Researcher: The target is TsaB, a tRNA threonylcarbamoyladenosine biosynthesis protein from a Chlamydiota bacterium: MTALILDTSQNISLLGLAEGKQLVKSLFLEGRSTSLLPALKDFCDLKNLLYIAVGTGPGSWMGVRTAATVAKTLSFALEIPLIEFASPLAFLPTQEGSFTIVGDAKMGQLYVLTGETKEGKVQNLSSPTLIAPEQFNSTSDFLCDLRKDPMPNFHWVCTYAHEQFIQGNTIDANALKLSYLR

The starting design is a 74-residue minibinder: MSRRDDDSASDAFRRLILRAAQRFLDDESDGDDLEDALRLLFEVENTEDWDEDDLRELNELKARLRRAIARRRR

Predicted structure:
């Protein structure tokens, strides 16, 4: 079960190739690359893909659209489904525990997601919520601050996407929805 | 990497892009999606080495995308 994983929500573009829950190959491109699709030609055998997992944000508007456009293009051409994932999942540590993810929502606000990694799964992942910086307080085991050049990690995205795929929780390319915070 | 394998992979990649562009047109994509697809076609045109037949098809698809975008703005 070969899957492509894409996220361009942050300053580094993330390409991952997974077999089931296992990351087998990755490529990181600095900046928001306009050459993402050509890079994929050499990255993997596209015809063997069963699905594409795409980060839908939050993140920069043009950044999030880049991965979305490539994912839709491949989904249409290969006739394979998409799986949406919250982009911040690509920046969680492999070590299990409760987490808080915080990022810049612009206009003086933060966005926050919470959840936990437990028993080899991502659980209780919240939708992004807006808060004022002075109200932010985290008691989670891990704080993942996306404003501070976060470290990419495909581990939990691979796990999440595989679980969604085997449960049939997929979408067609036209159903892809992006999470802009403006 | 073998020259024959590279050439075949490049041919398959270009045909995949042309198929995708056709699907954006056929599958009732909205105007923003069509604009994004058109932008992608221009970028790929500049990074790939197209033969005459494929380039002709690419140009026809770009023209159809432009018309579809224009219709959806109204």
């Amino acid at each position: 079960m070969t899957a492509l994983i894409l996220d361009t929500s942050q300053n580094i573009s993330l390409l991952g190739l997974a077999e089931g829950k296992q990351l087998v190959k990755s490529l990181f491109l600095e900046g928001r690359s306009t050459s993402l699709l050509p890079a994929l030609k050499d990255f993997c055998d596209l015809k063997n893909l069963l699905y594409i997992a795409v980060g839908t944000g939050p993140g920069s508007w043009m950044g999030v659209r880049t991965a979305a456009t490539v994912a839709k293009t491949l989904s249409f051409a290969l006739e394979i489904p998409l799986i949406e994932f919250a982009s911040p999942l690509a920046f969680l540590p492999t070590q299990e525990g409760s987490f808080t993810i915080v990022g810049d929502a612009k206009m003086g606000q933060l966005y926050v997601l919470t959840g936990e990694t437990k028993e080899g799964k991502v659980q209780n992942l919240s939708s992004p919520t807006l808060i004022a910086p002075e109200q932010f307080n985290s008691t989670s085991d891990f704080l993942c601050d996306l404003r501070k050049d976060p470290m990419p990690n495909f581990h939990w995205v691979c796990t999440y996407a595989h679980e969604q795929f085997i449960q049939g929780n997929t979408i067609d390319a036209n159903a892809l929805k992006l999470s802009y915070l403006r | 990497m073998s020259r024959r394998d590279d050439d075949s992979a490049s041919d398959a990649f270009r045909r995949l892009i042309l198929r995708a562009a056709q699907r954006f047109l056929d599958d009732e994509s909205d105007g923003d999606d069509l604009e994004d697809a058109l932008r992608l076609l221009f970028e790929v045109e500049n990074t790939e080495d197209w033969d005459e037949d494929d380039l002709r098809e690419l140009n026809e698809l770009k023209a159809r995308l432009r018309r579809a975008i224009a219709r959806r703005r109204r």

How does it sit?

Modeller: The structures here are modelled, so every effect on binding is a prediction rather than a measurement. Two binder helices lie against the target. On the first, F13 and I17 touch target L37, L16 meets target L74, A77 and L78, A20 rests on target T73, and F24 covers target K72, T73 and F76. On the second, L40 contacts target L37, T69 and T73. Binder D33, D36 and E48 form salt bridges with target K72, R65 and K41, respectively.

Researcher: Is complex formation favoured or disfavoured by mutating the binder's D to W at position 36 and E to Q at position 48?

Modeller: Strongly disfavoured, in the prediction, with no reliable placement of the binder. Both mutations remove a negative charge, so losing the salt bridges to target R65 and K41 is a plausible cause. We keep the starting design.

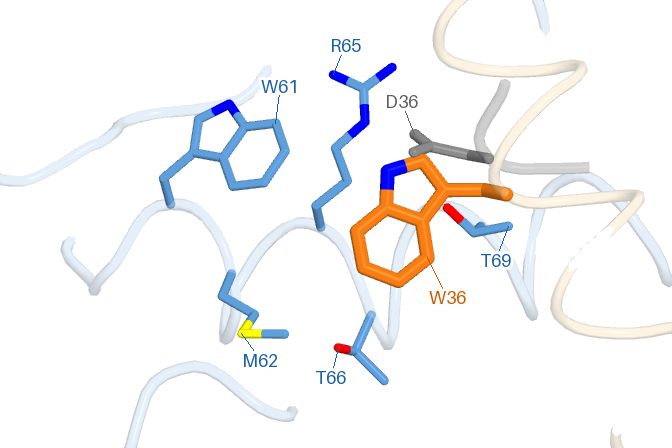
D to W at position 36 near target M62, R65 and T69, with the old side chain gray, the new one orange and target residues blue. Here and below, any dashes link polar atoms that lie close in one sampled model; the description keeps to bonds found in a majority of the models.

Researcher: Stronger or weaker with L to F at position 16 and E to S at position 43?

Modeller: Much weaker predicted binding, and no trustworthy pose. Binder L16 sits among target L74, A77 and L78, where a rigid ring may fit poorly. Binder E43 only grazes target T34, but its share of the loss is unknown.

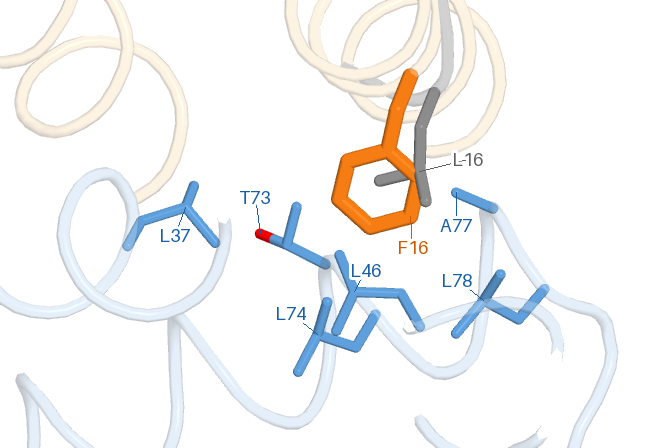
L to F at position 16, with target L74, A77 and L78.

Researcher: Say we put in D to E at position 33 and E to Q at position 43. Gain, loss or no real change?

Modeller: No real change is predicted. The longer E33 keeps the salt bridge to target K72 and reaches the backbone of target L178 with a hydrogen bond. Binder Q43 bonds to the target's T34 backbone and touches its P38, while binder D27 loses a hydrogen bond to target N174. The starting design remains the current lead.

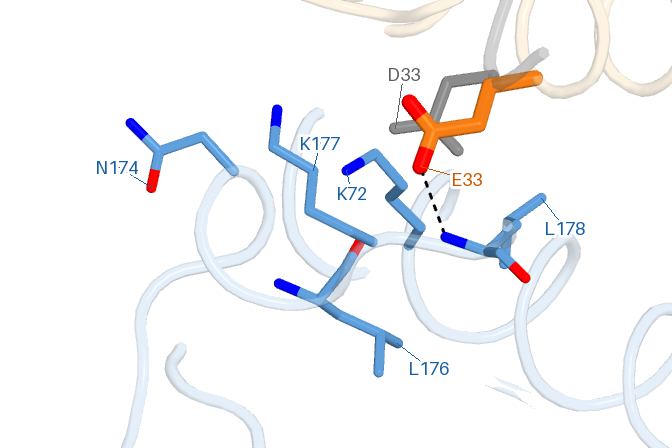
D to E at position 33, with target K72, N174 and L178.

Researcher: True or false: A to L at position 20 with L to V at position 40 would boost affinity.

Modeller: False; predicted affinity falls sharply, and the binder finds no dependable position. Both original residues touch target T73. Leucine may crowd the space that alanine fills, while the shorter valine may fall short of target L37 and T69.

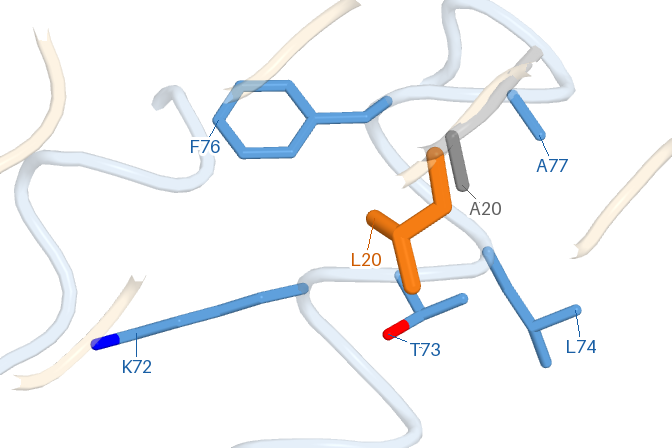
A to L at position 20, laid onto the earlier design's pose, with target T73, F76 and A77.

Researcher: What is your estimate for M to Q at position 1 with D to E at position 33?

Modeller: It strengthens binding, by this prediction, and becomes the current lead. Binder E33 again holds target K72 and reaches L178, and binder D36 gains a hydrogen bond to target T69. Position 1 makes no lasting contact either way. E33's extra reach may help, but the contacts don't explain why this pair improves when the round with Q43 does not.

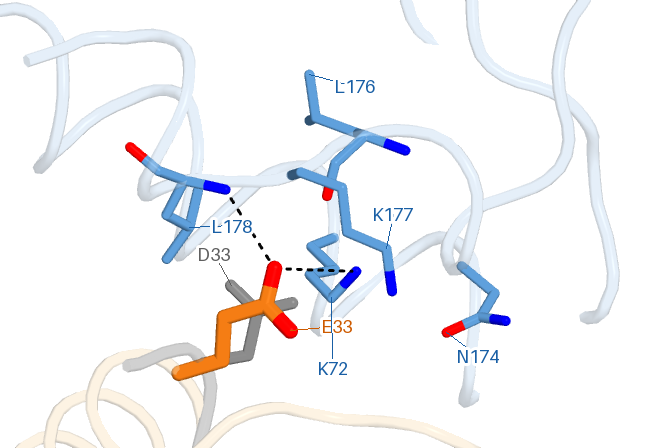
D to E at position 33, beside target K72, K177 and L178.

Researcher: Do L to I at position 16 and A to F at position 37 favour or disfavour the complex?

Modeller: They favour it in the model, and both carry forward. Binder I16 keeps the contacts leucine makes in the current lead, with target L46, A77 and L78. Binder F37 reaches target T73, which alanine does not, and binder L40 and V44 pick up target V70 and P38. Fuller nonpolar packing probably helps, though neither mutation is tested alone.

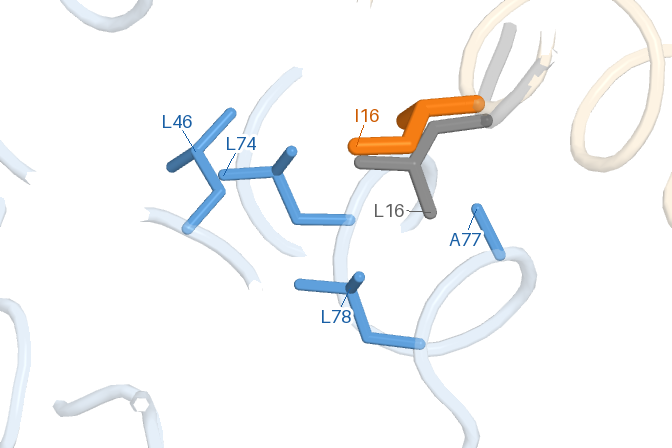
L to I at position 16, with target L46, A77 and L78.

Researcher: Pick the word for D to Q at position 36 with V to W at position 44: stronger or weaker?

Modeller: Weaker, by a wide predicted margin. Binder Q36 hydrogen-bonds to target T66 but gives up the salt bridge to R65. Binder W44 touches the same target residues as valine, L37 and P38, despite its bulk. Both replacements of D36 remove its charge and accompany large losses, suggesting that the charge matters.

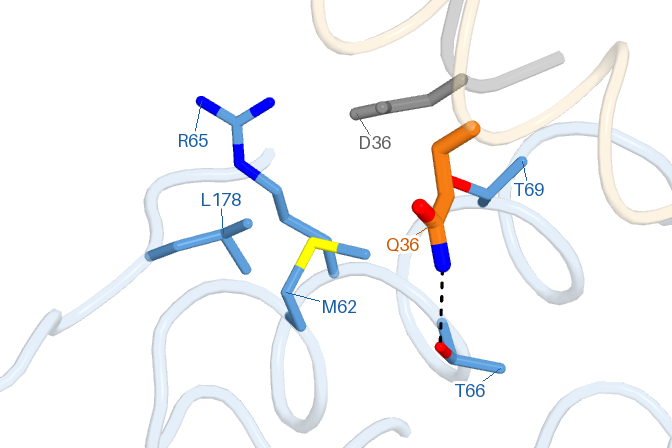
D to Q at position 36, with target R65, T66 and T69.

Researcher: Suppose we make F to Q at position 13 and A to T at position 20. Gain or loss?

Modeller: A large predicted loss. Binder Q13 keeps target K41 but leaves L37 and L46, and binder I16 loses target L46 and L78. A polar amide probably covers this leucine patch poorly. Binder T20 still touches target T73, though its added bulk could contribute.

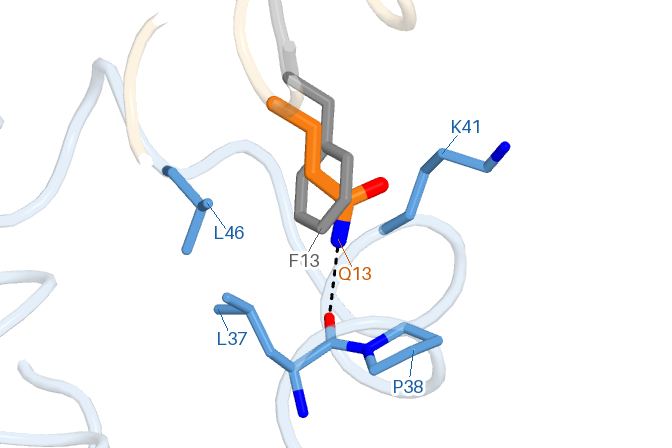
F to Q at position 13, with target L37, K41 and L46.

Researcher: True or false: affinity rises with R to K at position 19, A to T at position 20 and F to Y at position 24.

Modeller: False; computed affinity drops steeply. Binder K19 preserves arginine's contacts with target A77 and E79, and binder T20 adds a hydrogen bond to the target's T73 backbone. However, binder Y24 retains only target F76, losing K72 and T73, and binder R23 loses its polar links to target F76 and E79. The added hydrogen bond seems not to repay that disruption.

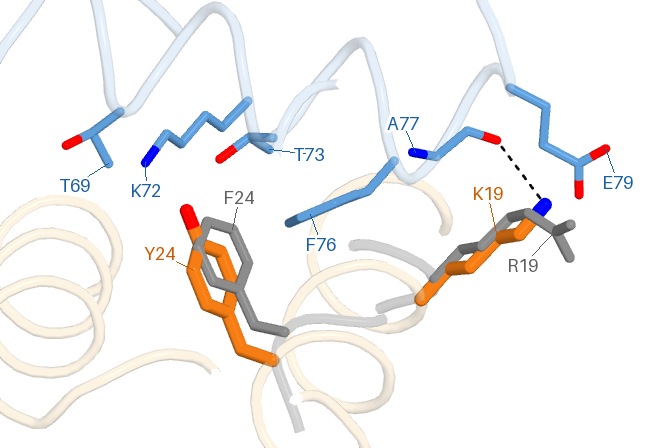
R to K at position 19 and F to Y at position 24, with target K72, T73, F76, A77 and E79.

Researcher: Would E to K at position 33 with L to S at position 40 strengthen, weaken or preserve binding?

Modeller: Weaken it greatly, by this estimate, leaving no credible pose. Binder K33 puts a positive charge where glutamate pairs with target K72. Binder S40 replaces a leucine nestled against target L37, V70 and T73 with a small polar group. Either could be responsible.

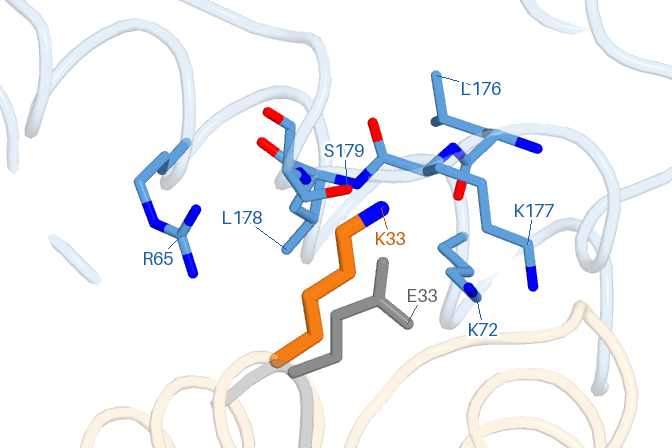
E to K at position 33, laid onto the earlier design's pose, with target R65, K72 and L178.

Researcher: Is the complex favoured or disfavoured by A to L at position 20 and R to S at position 23?

Modeller: Heavily disfavoured in the prediction, and the binder docks differently. Binder L20 now meets target L37, T66 and T69 instead of T73. Binder S23 just brushes target R65, whereas arginine engages target F76 and E79. Crowding at 20 and lost anchoring at 23 could each explain the shift.

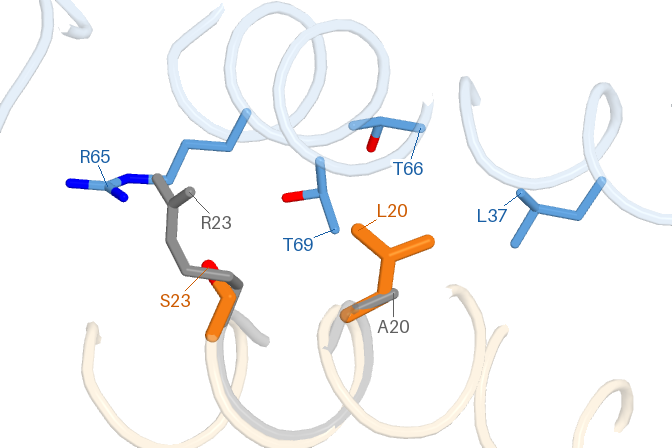
A to L at position 20 and R to S at position 23, the old binder laid onto the new pose, with target L37, R65, T66 and T69.

Researcher: Stronger or weaker with F to A at position 24, D to E at position 32 and V to I at position 44?

Modeller: Much weaker, as modelled. Binder A24 hardly reaches target F76 and leaves K72 and T73, while binder I44 keeps target L37 but loses P38. Binder E32 gains a salt bridge to target R65, which apparently cannot compensate. The missing ring is the likeliest cause.

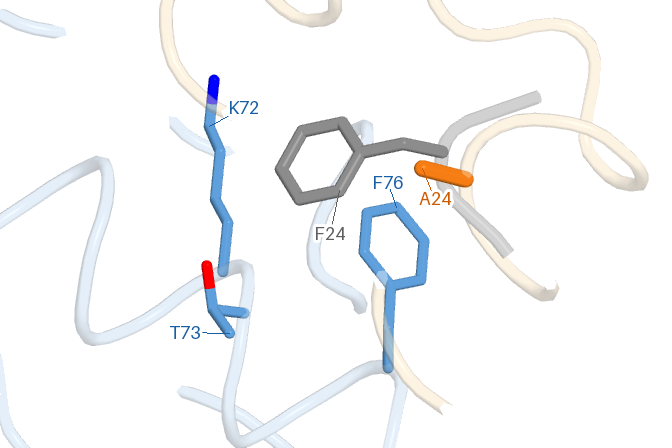
F to A at position 24, with target K72, T73 and F76.

Researcher: Say we introduce A to Y at position 20 and F to Y at position 24. Gain, loss or no change?

Modeller: A large computed loss. Binder Y20 takes over target K72, T73 and F76, the surface F24 normally covers, leaving binder Y24 with only glancing contacts. The two rings may compete for one space. Binder R23 also loses its hydrogen bond to the target's F76 backbone.

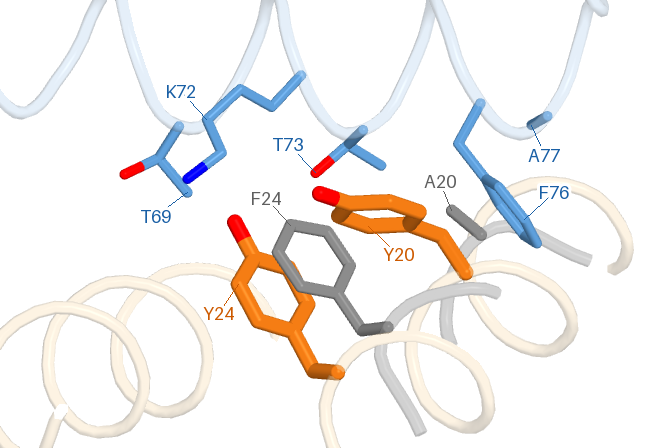
A to Y at position 20 and F to Y at position 24, with target K72, T73 and F76.

Researcher: True or false: A to E at position 20 with D to K at position 30 improves affinity.

Modeller: False; expected affinity is far lower, with no convincing docking. Binder D30 lies in a loop and only skims target S179. Binder E20 would push a larger, charged group against target T73, which seems the likelier problem.

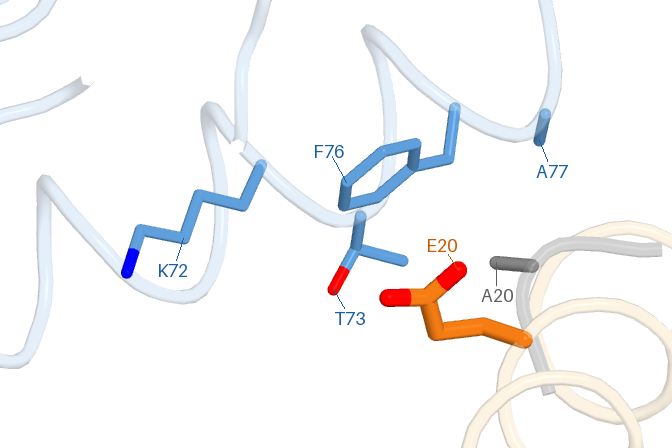
A to E at position 20, with target T73, F76 and A77.

Researcher: What is your estimate for A to L at position 12, F to I at position 13 and D to T at position 51?

Modeller: They strengthen predicted binding, and all carry forward. Binder I13 keeps target L37 and K41 but releases L46, which binder L12 lightly touches. Position 51 stays off the interface. Binder A9 gains target K41, I16 trades target L46 and L78 for L74, and D27 hydrogen-bonds to target N174. The helix may seat better, though the contacts single out no mutation.

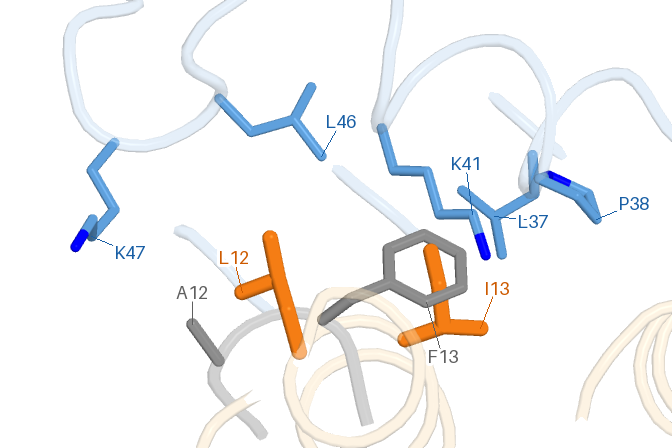
F to I at position 13 and A to L at position 12, with target L37, K41 and L46.

Researcher: Which design comes out best overall?

Modeller: That one, with far better predicted binding than the start and a confidently modelled interface. It carries Q1, L12, I13, I16, E33, F37 and T51.

Its sequence is: QSRRDDDSASDLIRRIILRAAQRFLDDESDGDELEDFLRLLFEVENTEDWTEDDLRELNELKARLRRAIARRRR

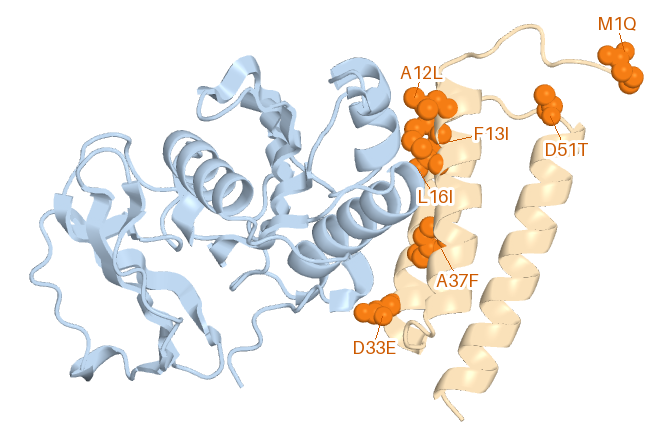
The final complex, with the target pale blue, the binder pale orange and side chains that differ from the start as orange spheres.

Researcher: What does this target want from a binder?

Modeller: The predictions favour a nonpolar core spanning both binder helices. Binder I13, I17, L40 and V44 cover target L37, I16 meets target L74 and A77, and F24 and F37 rest against target T73. Position 20 appears to need a small side chain, since every variant replacing its alanine fares far worse. Around the core, they favour acidic binder residues at 33, 36 and 48, facing target K72, R65 and K41, with binder R23 against target F76.

They argue against polar residues at binder positions 13 and 40, a ring at 16, tyrosine or alanine at 24, and removing those negative charges. Because mutations always come in combination here, each preference is an inference.